The surface this binder covers on RNA polymerase sigma-E factor, a bacterial transcription initiation factor, is built mostly from helices. They present a patch of aliphatic and aromatic side chains with charged residues around it. The binder is an 85-residue miniprotein that meets this patch mainly through its first and third helices.

Target sequence: MTRGAEATLHAFVEGRRTALFRSAYLLCGNRDEAEDLVQTTLVRVVLGARRHGRLENLDAYARKTLVNTFISARRRFWRREQAYGELPDLPGRPVDNDTGLMVRAALAELAPQQRAVLVLRYWEDLSVAATAELLGMRESTVKSHTARGLAALKAAVREEYV

Starting binder sequence: PNFALLELKGSGPEEDEDGILTFYFYYEDGDDIVVKEVSYDLRDYSSFADVFDAILADPFLKENPRALVMALLGLIAHYKRKFRR

Predicted complex (target, then binder):
């Protein structure tokens, strides 16, 4: 990798950490987990970019890496309830923290793949087709996860009323 | 534009009266900050599900997916806080 390519990669890492954290916090609902996920993602992106010599579409690569790392981590076990219930309020209201604080309880109702699909479809504003390609899913599966994710969000409050 | 949520205002039935739930979104346009306001008078809806569907159908939010997601999740957080007791 050339000196100019390394400078570009370094600038990407420094310029994208905040945006990746926003997406990670939506996925994890826990600041410590989101920070770990971002760090793991950035390391994987840097190593992958060096290995393949690819510097185009780093944003798409980082998004794919972030979501796949999150899904992989959740395959083993789940601690969502305790992490969400114990997350402290952050001082001030930066854009990333405001989004995370408002969504914390709602995300507890979503399976990891539904959560990932909603983040990509709505937060990253990807089409069904682009989301399917990125996650290695069929478009019908993305549509199903979208519909089920929205239905689960809609049901989240009703359980507390009944 | 990529709207961000600036503020969510609302009142709960425990403290006051009906919630008028107001979402303030912003984005930066050069040196300017553009603010958009979207409000729902919760008294106009018979249930959480009806408000949720109204947000899903909102013309501004449909064209602004980040704002749509933030509004839906903000609504859920508001109701969970309102009825947690």
């Amino acid at each position: 990798m050339t000196r100019g390519a390394e400078a570009t990669l370094h600038a990407f890492v420094e310029g994208r950490r905040t945006a990746l954290f926003r997406s990670a916090y939506l996925l994890c609902g826990n600041r410590d987990e989101a920070e770990d996920l971002v760090q793991t993602t950035l390391v994987r992106v840097v190593l992958g970019a060096r290995r393949h010599g690819r510097l185009e579409n780093l944003d798409a690569y980082a998004r794919k890496t972030l979501v796949n790392t999150f899904i992989s981590a959740r395959r083993r076990f789940w601690r969502r309830e305790q992490a969400y219930g114990e997350l402290p309020d952050l001082p001030g209201r930066p854009v990333d923290n405001d989004t995370g604080l408002m969504v914390r309880a709602a995300l507890a109702e979503l399976a990891p793949q539904q959560r990932a699909v909603l983040v990509l479809r709505y937060w990253e504003d990807l089409s069904v087709a682009a989301t399917a390609e990125l996650l290695g899913m069929r478009e019908s599966t993305v549509k199903s996860h979208t519909a089920r994710g929205l239905a689960a969000l809609k049901a989240a409050v009703r359980e507390e009323y009944v | 534009p990529n709207f961000a949520l600036l503020e969510l205002k609302g009142s709960g039935p425990e403290e006051d009266e009906d919630g008028i739930l107001t979402f303030y979104f912003y984005y930066e346009d050069g040196d300017d900050i553009v603010v958009k306001e979207v409000s729902y008078d919760l008294r106009d809806y018979s249930s959480f599900a009806d408000v949720f569907d109204a947000i899903l159908a909102d013309p501004f939010l449909k064209e602004n997916p980040r704002a749509l997601v933030m509004a839906l999740l903000g609504l859920i957080a508001h109701y969970k806080r309102k009825f947690r007791r």

All structures and effects described here come from computation, and none from experiment. Each trial makes one or more mutations in the current lead, the best binder up to that point.

Trial 1. With V69L in place, predicted binding rises sharply. Binder Val69, in helix 3, rests against target Tyr122. Leucine keeps that contact and also reaches target Trp123, while the pose shifts and binder Lys80 gains a salt bridge to target Glu109. The longer nonpolar side chain probably fills the space beside the aromatic rings better, though the new pose may contribute too. This variant becomes the current lead.

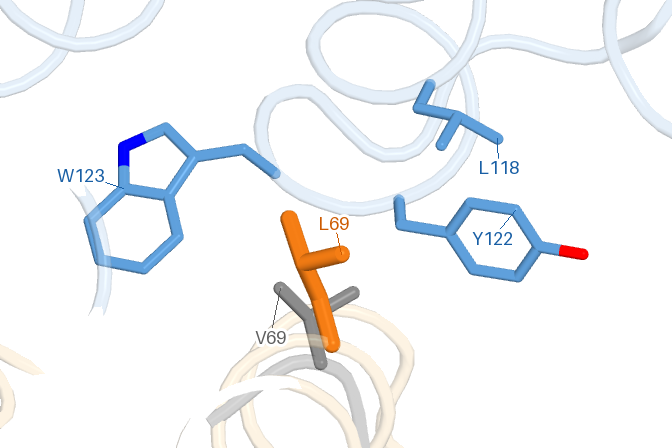
V69L near target Leu118, Tyr122 and Trp123, with the old side chain in gray, the new one in orange and target residues in blue. Only one of the repeated predictions is pictured each time, with dashes for its possible hydrogen bonds; the discussion ignores those that don't recur across predictions.

Trial 2. Carrying I76V, the binder is predicted to bind better than the current lead. Binder Ile76, further along helix 3, lies against target Ala106, Leu153 and Ala156, and valine gives up the Ala156 contact. Binder Leu69 now reaches target Val119 and binder Lys80 meets target Ala105, although packing on target Leu150 and Met102 is lost and binder Arg66 comes near the like charge of target Arg63. A plausible reading is that the smaller side chain lets the helix settle more comfortably. I76V is carried forward.

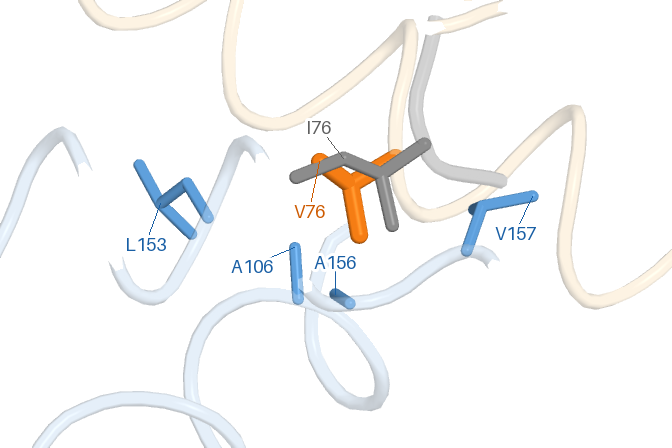
I76V with target Ala106, Leu153, Ala156 and Val157.

Trial 3. What the F52Y, L69Y and K80E variant does to modelled binding is reduce it. Binder Tyr52, in helix 1, keeps its packing on target Leu153 and Lys154 and adds a hydrogen bond to the backbone of target Leu150. Binder Tyr69 extends its contacts to target Leu118. Binder Glu80, however, replaces the salt bridge to target Glu109 with a meeting of negative charges. That repulsion is a likely cost, but the effects of the bulkier tyrosines cannot be separated from it. The lead is unchanged.

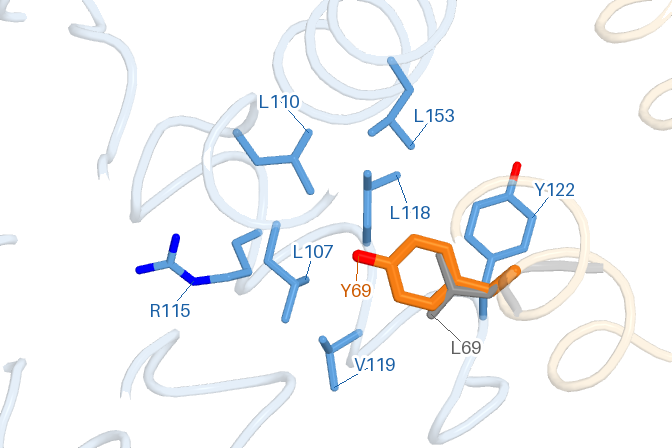
L69Y among target residues including Leu118, Val119 and Tyr122.

Trial 4. If the binder undergoes K9I, F48Y and F83Y, its complex with the target is expected to form about as readily as before. In strand 1, binder Lys9 only grazes target Thr99 and Gly100, whereas isoleucine lies against target Arg22. Binder Tyr48 keeps target Val157 but loses Lys154, and binder Tyr83 draws back from target Tyr161. These changes may be individually small or may cancel, and none is kept.

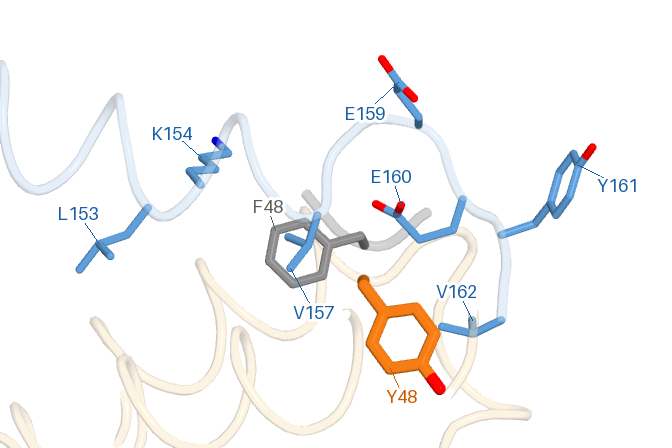
F48Y with nearby target residues including Lys154, Val157 and Tyr161.

Trial 5. Evaluated alone, F48Y gives a binder computed to bind about as strongly as the current lead. The ring, in helix 1, again leaves target Lys154 and stays on Val157. Elsewhere, binder Leu56, Val76 and Tyr79 pick up target Leu150, Val157 and Ala156, respectively. The added hydroxyl seems to redistribute the packing without improving it, so the lead stands.

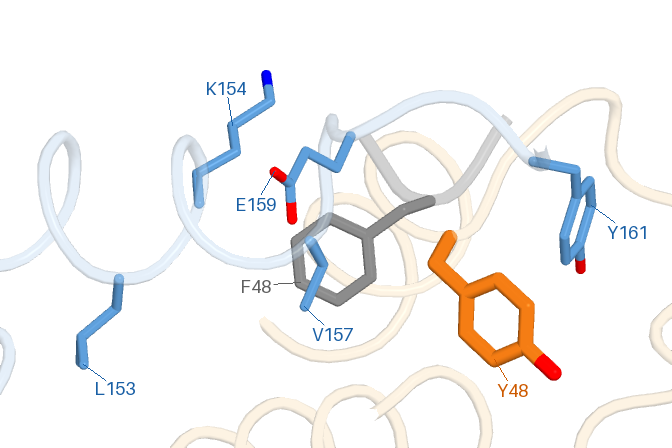
F48Y beside target Leu153, Lys154, Val157, Glu159 and Tyr161.

Trial 6. With K9D, L73V and F83Y in place, predicted binding falls. Binder Leu73, in the middle of helix 3, sits among target Val103, Ala106, Leu107 and Leu153, and the shorter valine no longer reaches Ala106 or Leu153. Binder Asp9 only skims the target, and binder Tyr83 stays on target Tyr161. A salt bridge from binder Glu7 to target Arg22 also disappears. Poorer filling of the hydrophobic patch is a reasonable explanation, though the charge reversal at binder position 9 may matter as well. The variant is set aside.

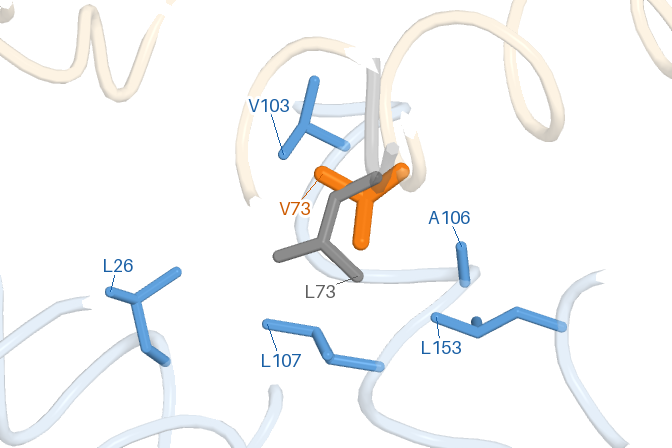
L73V with target Leu26, Val103, Ala106, Leu107 and Leu153.

Trial 7. Carrying S11R, R66Y and L73V, the binder is predicted to bind far worse than the current lead. Binder Arg11, in strand 1, gains a backbone hydrogen bond to target Thr99. Binder Tyr66 still lies against target Trp123, but trades arginine's hydrogen bond to that residue's backbone for a backbone-to-backbone bond with target Tyr122. Binder Val73 again loses target Leu153, and the pose shifts. Both helix 3 mutations are suspects, although neither is isolated here, and nothing is carried forward.

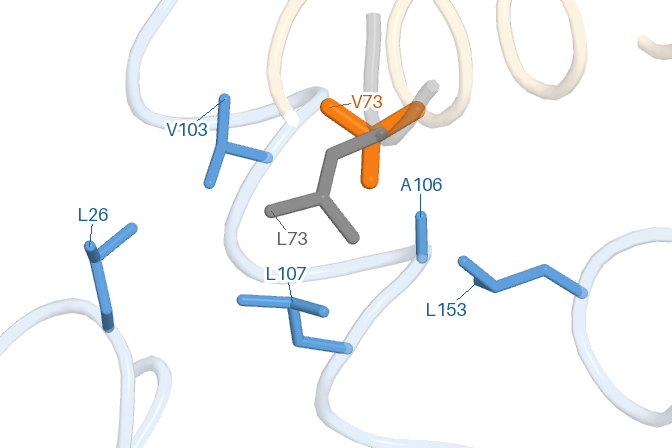
L73V in this variant, facing target Leu26, Val103, Ala106, Leu107 and Leu153.

Trial 8. What R66E does to computed binding is reduce it greatly. Binder Arg66 lies near target Arg63, so one might expect a negative charge to help. Yet glutamate, while still touching target Trp123, loses the hydrogen bond to its backbone, and binder Leu73 loses target Val103. Unlike arginine, a glutamate side chain cannot donate a hydrogen bond to a backbone carbonyl, and it may also be repelled by nearby target Glu124. A single neighbouring charge is thus a poor guide to what a position needs. The lead keeps its arginine.

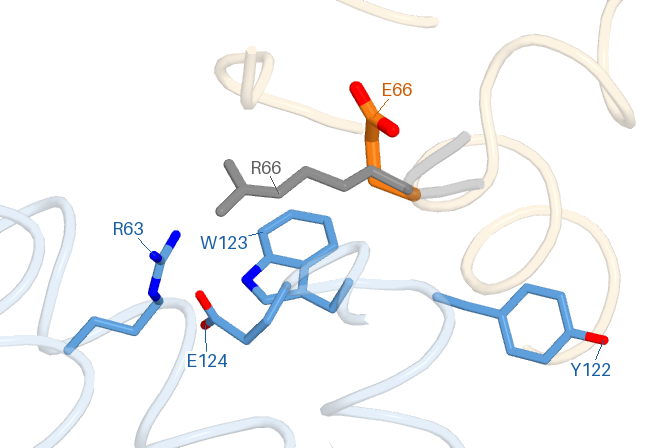
R66E with target Arg63, Tyr122, Trp123 and Glu124.

Trial 9. If the binder undergoes F83Y alone, the complex is predicted to form about as readily as with the current lead. Near the end of helix 3, tyrosine preserves phenylalanine's packing on target Tyr161 and adds a hydrogen bond to its backbone. At the edge of an interface, such a bond may do little more than replace one made with water. The mutation is not adopted.

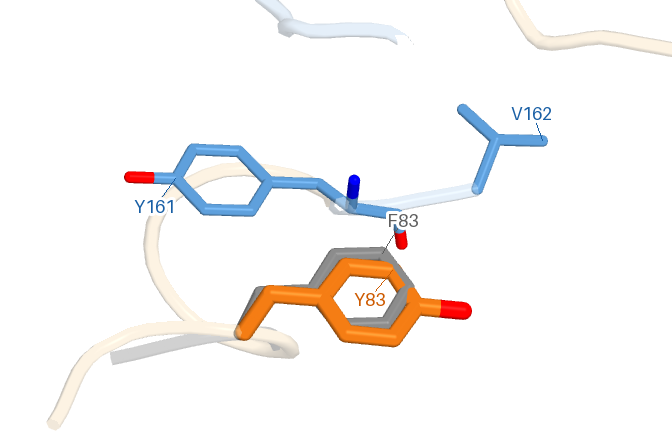
F83Y next to target Tyr161 and Val162.

Trial 10. Evaluated together, K9I, P13V and F48Y give a binder predicted to bind more strongly than the current lead. Binder Ile9 makes a backbone hydrogen bond to target Arg22. Binder Tyr48 stays on target Val157, while binder Val76 and Tyr79 gain target Val157 and Ala156, respectively. Binder position 13, in strand 1, has no lasting contact as either proline or valine.

K9I and F48Y brought no gain alongside F83Y in trial 4, so P13V may help indirectly, perhaps because valine suits a strand better than proline does. The contacts do not settle the matter. All three mutations enter the lead.

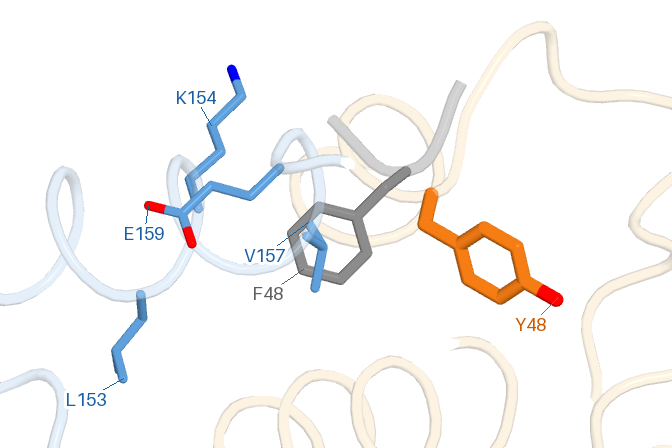
F48Y with target Leu153, Lys154, Val157 and Glu159.

Trial 11. With L75G, V76I and Y79H in place, modelled binding falls steeply. Glycine removes the contact between binder Leu75 and target Val157, and binder Ile76 loses target Ala156. Binder His79 touches target Val157 and Glu160, but lacks tyrosine's packing on target Ala156 and Glu159 and its hydrogen bond to the Glu159 backbone. Together these probably loosen the later turns of helix 3, which glycine may also destabilize. The lead stays as it is.

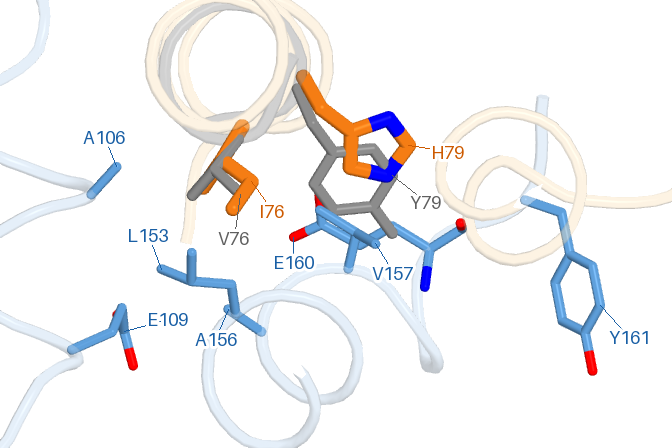
Y79H and V76I with target residues including Leu153, Ala156, Val157 and Glu160.

Trial 12. Carrying G10Y, E28M and V76I, the binder is expected to bind much worse than the current lead. Binder Tyr10, in strand 1, merely brushes target Arg22 and Thr99, and binder Met28, in strand 2, loses glutamate's faint contact with target Arg16. Binder Ile76 loses target Val157. Further away, binder Glu7 loses a salt bridge to target Arg16, and binder Leu69 and Tyr79 lose target Val119 and Ala156. The result fits the preference for valine in trial 2, but the strand mutations may share the cost. None is retained.

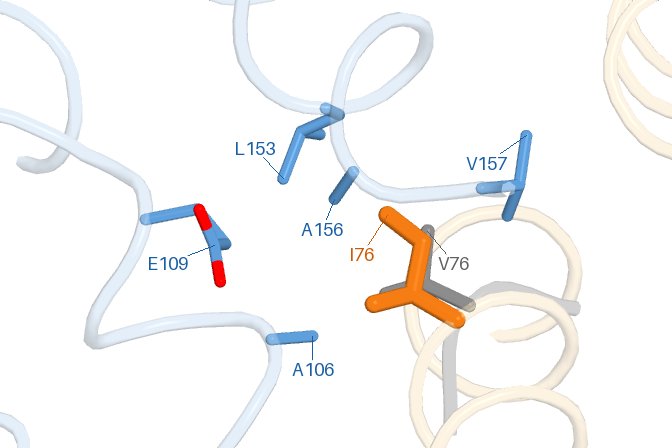
V76I with target Ala106, Glu109, Leu153, Ala156 and Val157.

Trial 13. What L75Y does to predicted binding is essentially nothing. Leucine and tyrosine at this helix 3 position both lean on target Val157. The site apparently has room for a ring but offers it no new partner, and the lead keeps leucine.

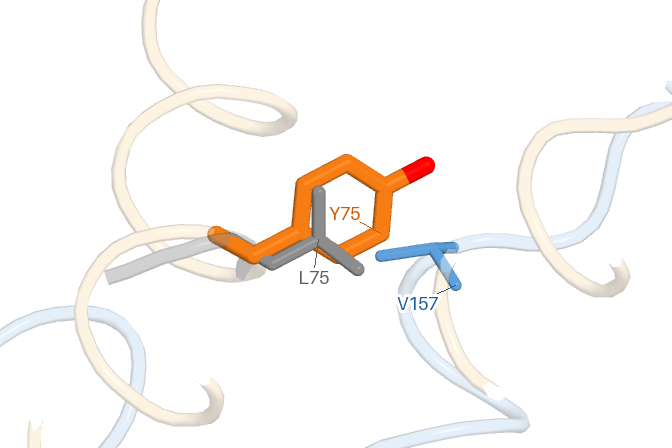
L75Y beside target Val157.

Trial 14. If the binder undergoes R81K, the modelled complex forms about as readily as before. Binder Arg81, in helix 3, has only a glancing contact with target Met102, and lysine makes no persistent contact. The swap preserves charge at a position that seems to contribute little, and it is not kept.

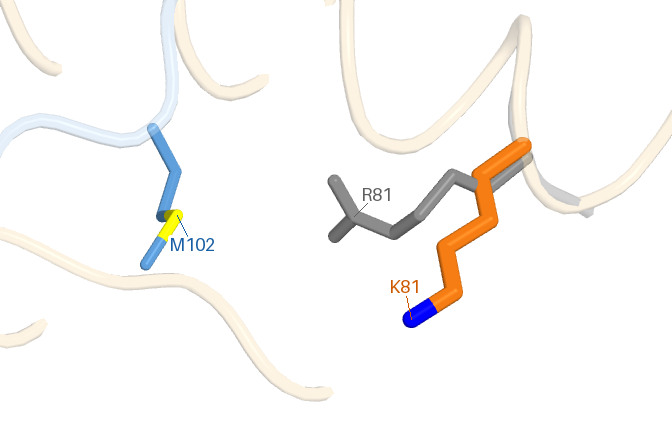
R81K near target Met102.

Trial 15. Evaluated as a set, R66M, V76W and Y79H give a binder predicted to bind far more weakly than the current lead. It cannot be placed reliably on the target, so its new contacts are unknown. In the lead, binder Arg66 bonds to the backbone of target Trp123 and forms a salt bridge with target Glu124, and methionine's side chain can do neither. Tryptophan may be too large for the space binder Val76 occupies, and histidine may lose tyrosine's hold on target Glu159. Any of these could contribute, and the variant is dropped.

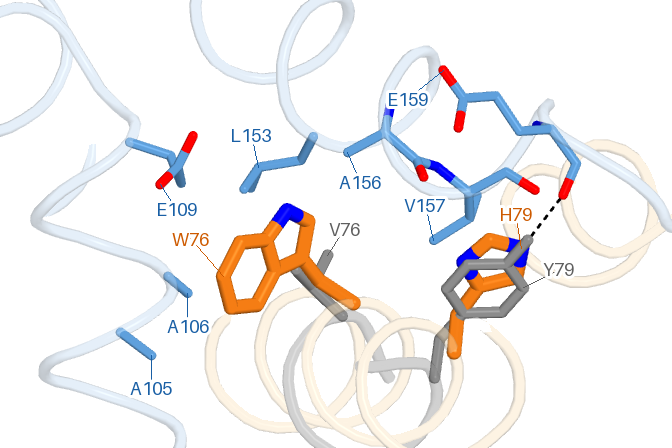
V76W and Y79H with target residues including Ala106, Leu153, Ala156 and Glu159.

Trial 16. With F83H in place, computed binding stays about level. Binder Phe83 lies against target Tyr161, whereas histidine holds no stable contact. Since neither losing this packing nor adding a hydrogen bond in trial 9 makes much difference, the position appears peripheral. The lead is unchanged.

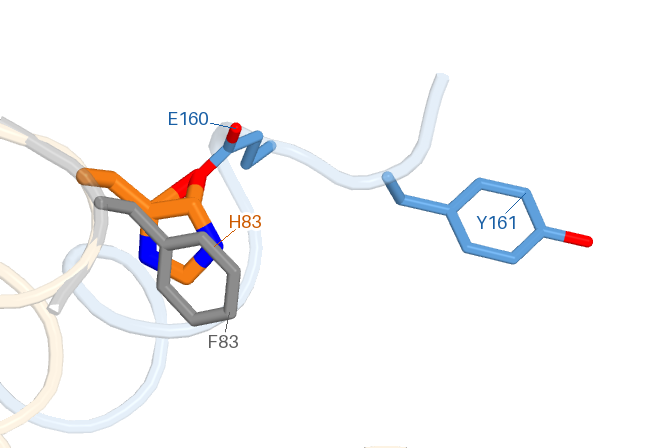
F83H with target Glu160 and Tyr161.

Trial 17. Carrying L56M, the binder is predicted to bind much like the current lead. Binder Leu56, in helix 1, hardly reaches target Leu150, while the longer methionine settles against it. The added packing may be offset by the cost of ordering a more flexible side chain. The mutation is not taken up.

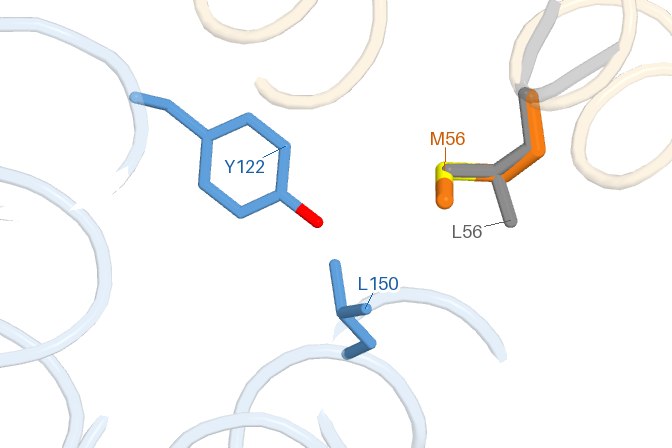
L56M near target Tyr122 and Leu150.

The best design overall is the lead from trial 10, which carries K9I, P13V, F48Y, V69L and I76V. It is predicted to bind far better than the starting design, and its interface is modelled with confidence.

Final binder sequence: PNFALLELIGSGVEEDEDGILTFYFYYEDGDDIVVKEVSYDLRDYSSYADVFDAILADPFLKENPRALLMALLGLVAHYKRKFRR

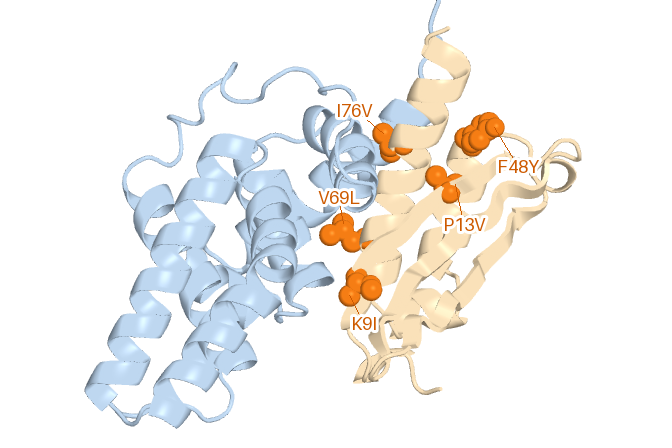
The final complex, with the target in pale blue, the binder in pale orange and the side chains that differ from the start as orange spheres.

Against this target, the predictions favor a binder whose third helix presents nonpolar side chains of well-matched size. Single mutations support leucine over valine at binder position 69, against target Val119 and Tyr122, and valine over isoleucine at position 76, between target Ala106 and Leu153. Combined mutations suggest keeping binder Leu73, which spans the hydrophobic patch, and binder Tyr79, which reaches the target loop at Glu159. Positive charges flank this core: binder Arg66 by target Trp123 and Glu124 and, on less direct evidence, binder Lys80 opposite target Glu109. From helix 1, binder Phe52 and Asp53 add packing and a salt bridge at target Lys154.

Binder positions 48, 56, 75, 81 and 83 tolerate the single substitutions tried, with no clear predicted gain, while Ile9 and Val13 are favored only as part of a set. The clearest thing to avoid is glutamate at binder position 66. Combined mutations also argue against other replacements of that arginine, a shorter side chain at 73, glycine at 75, extra bulk at 76, histidine at 79 and a negative charge at 80.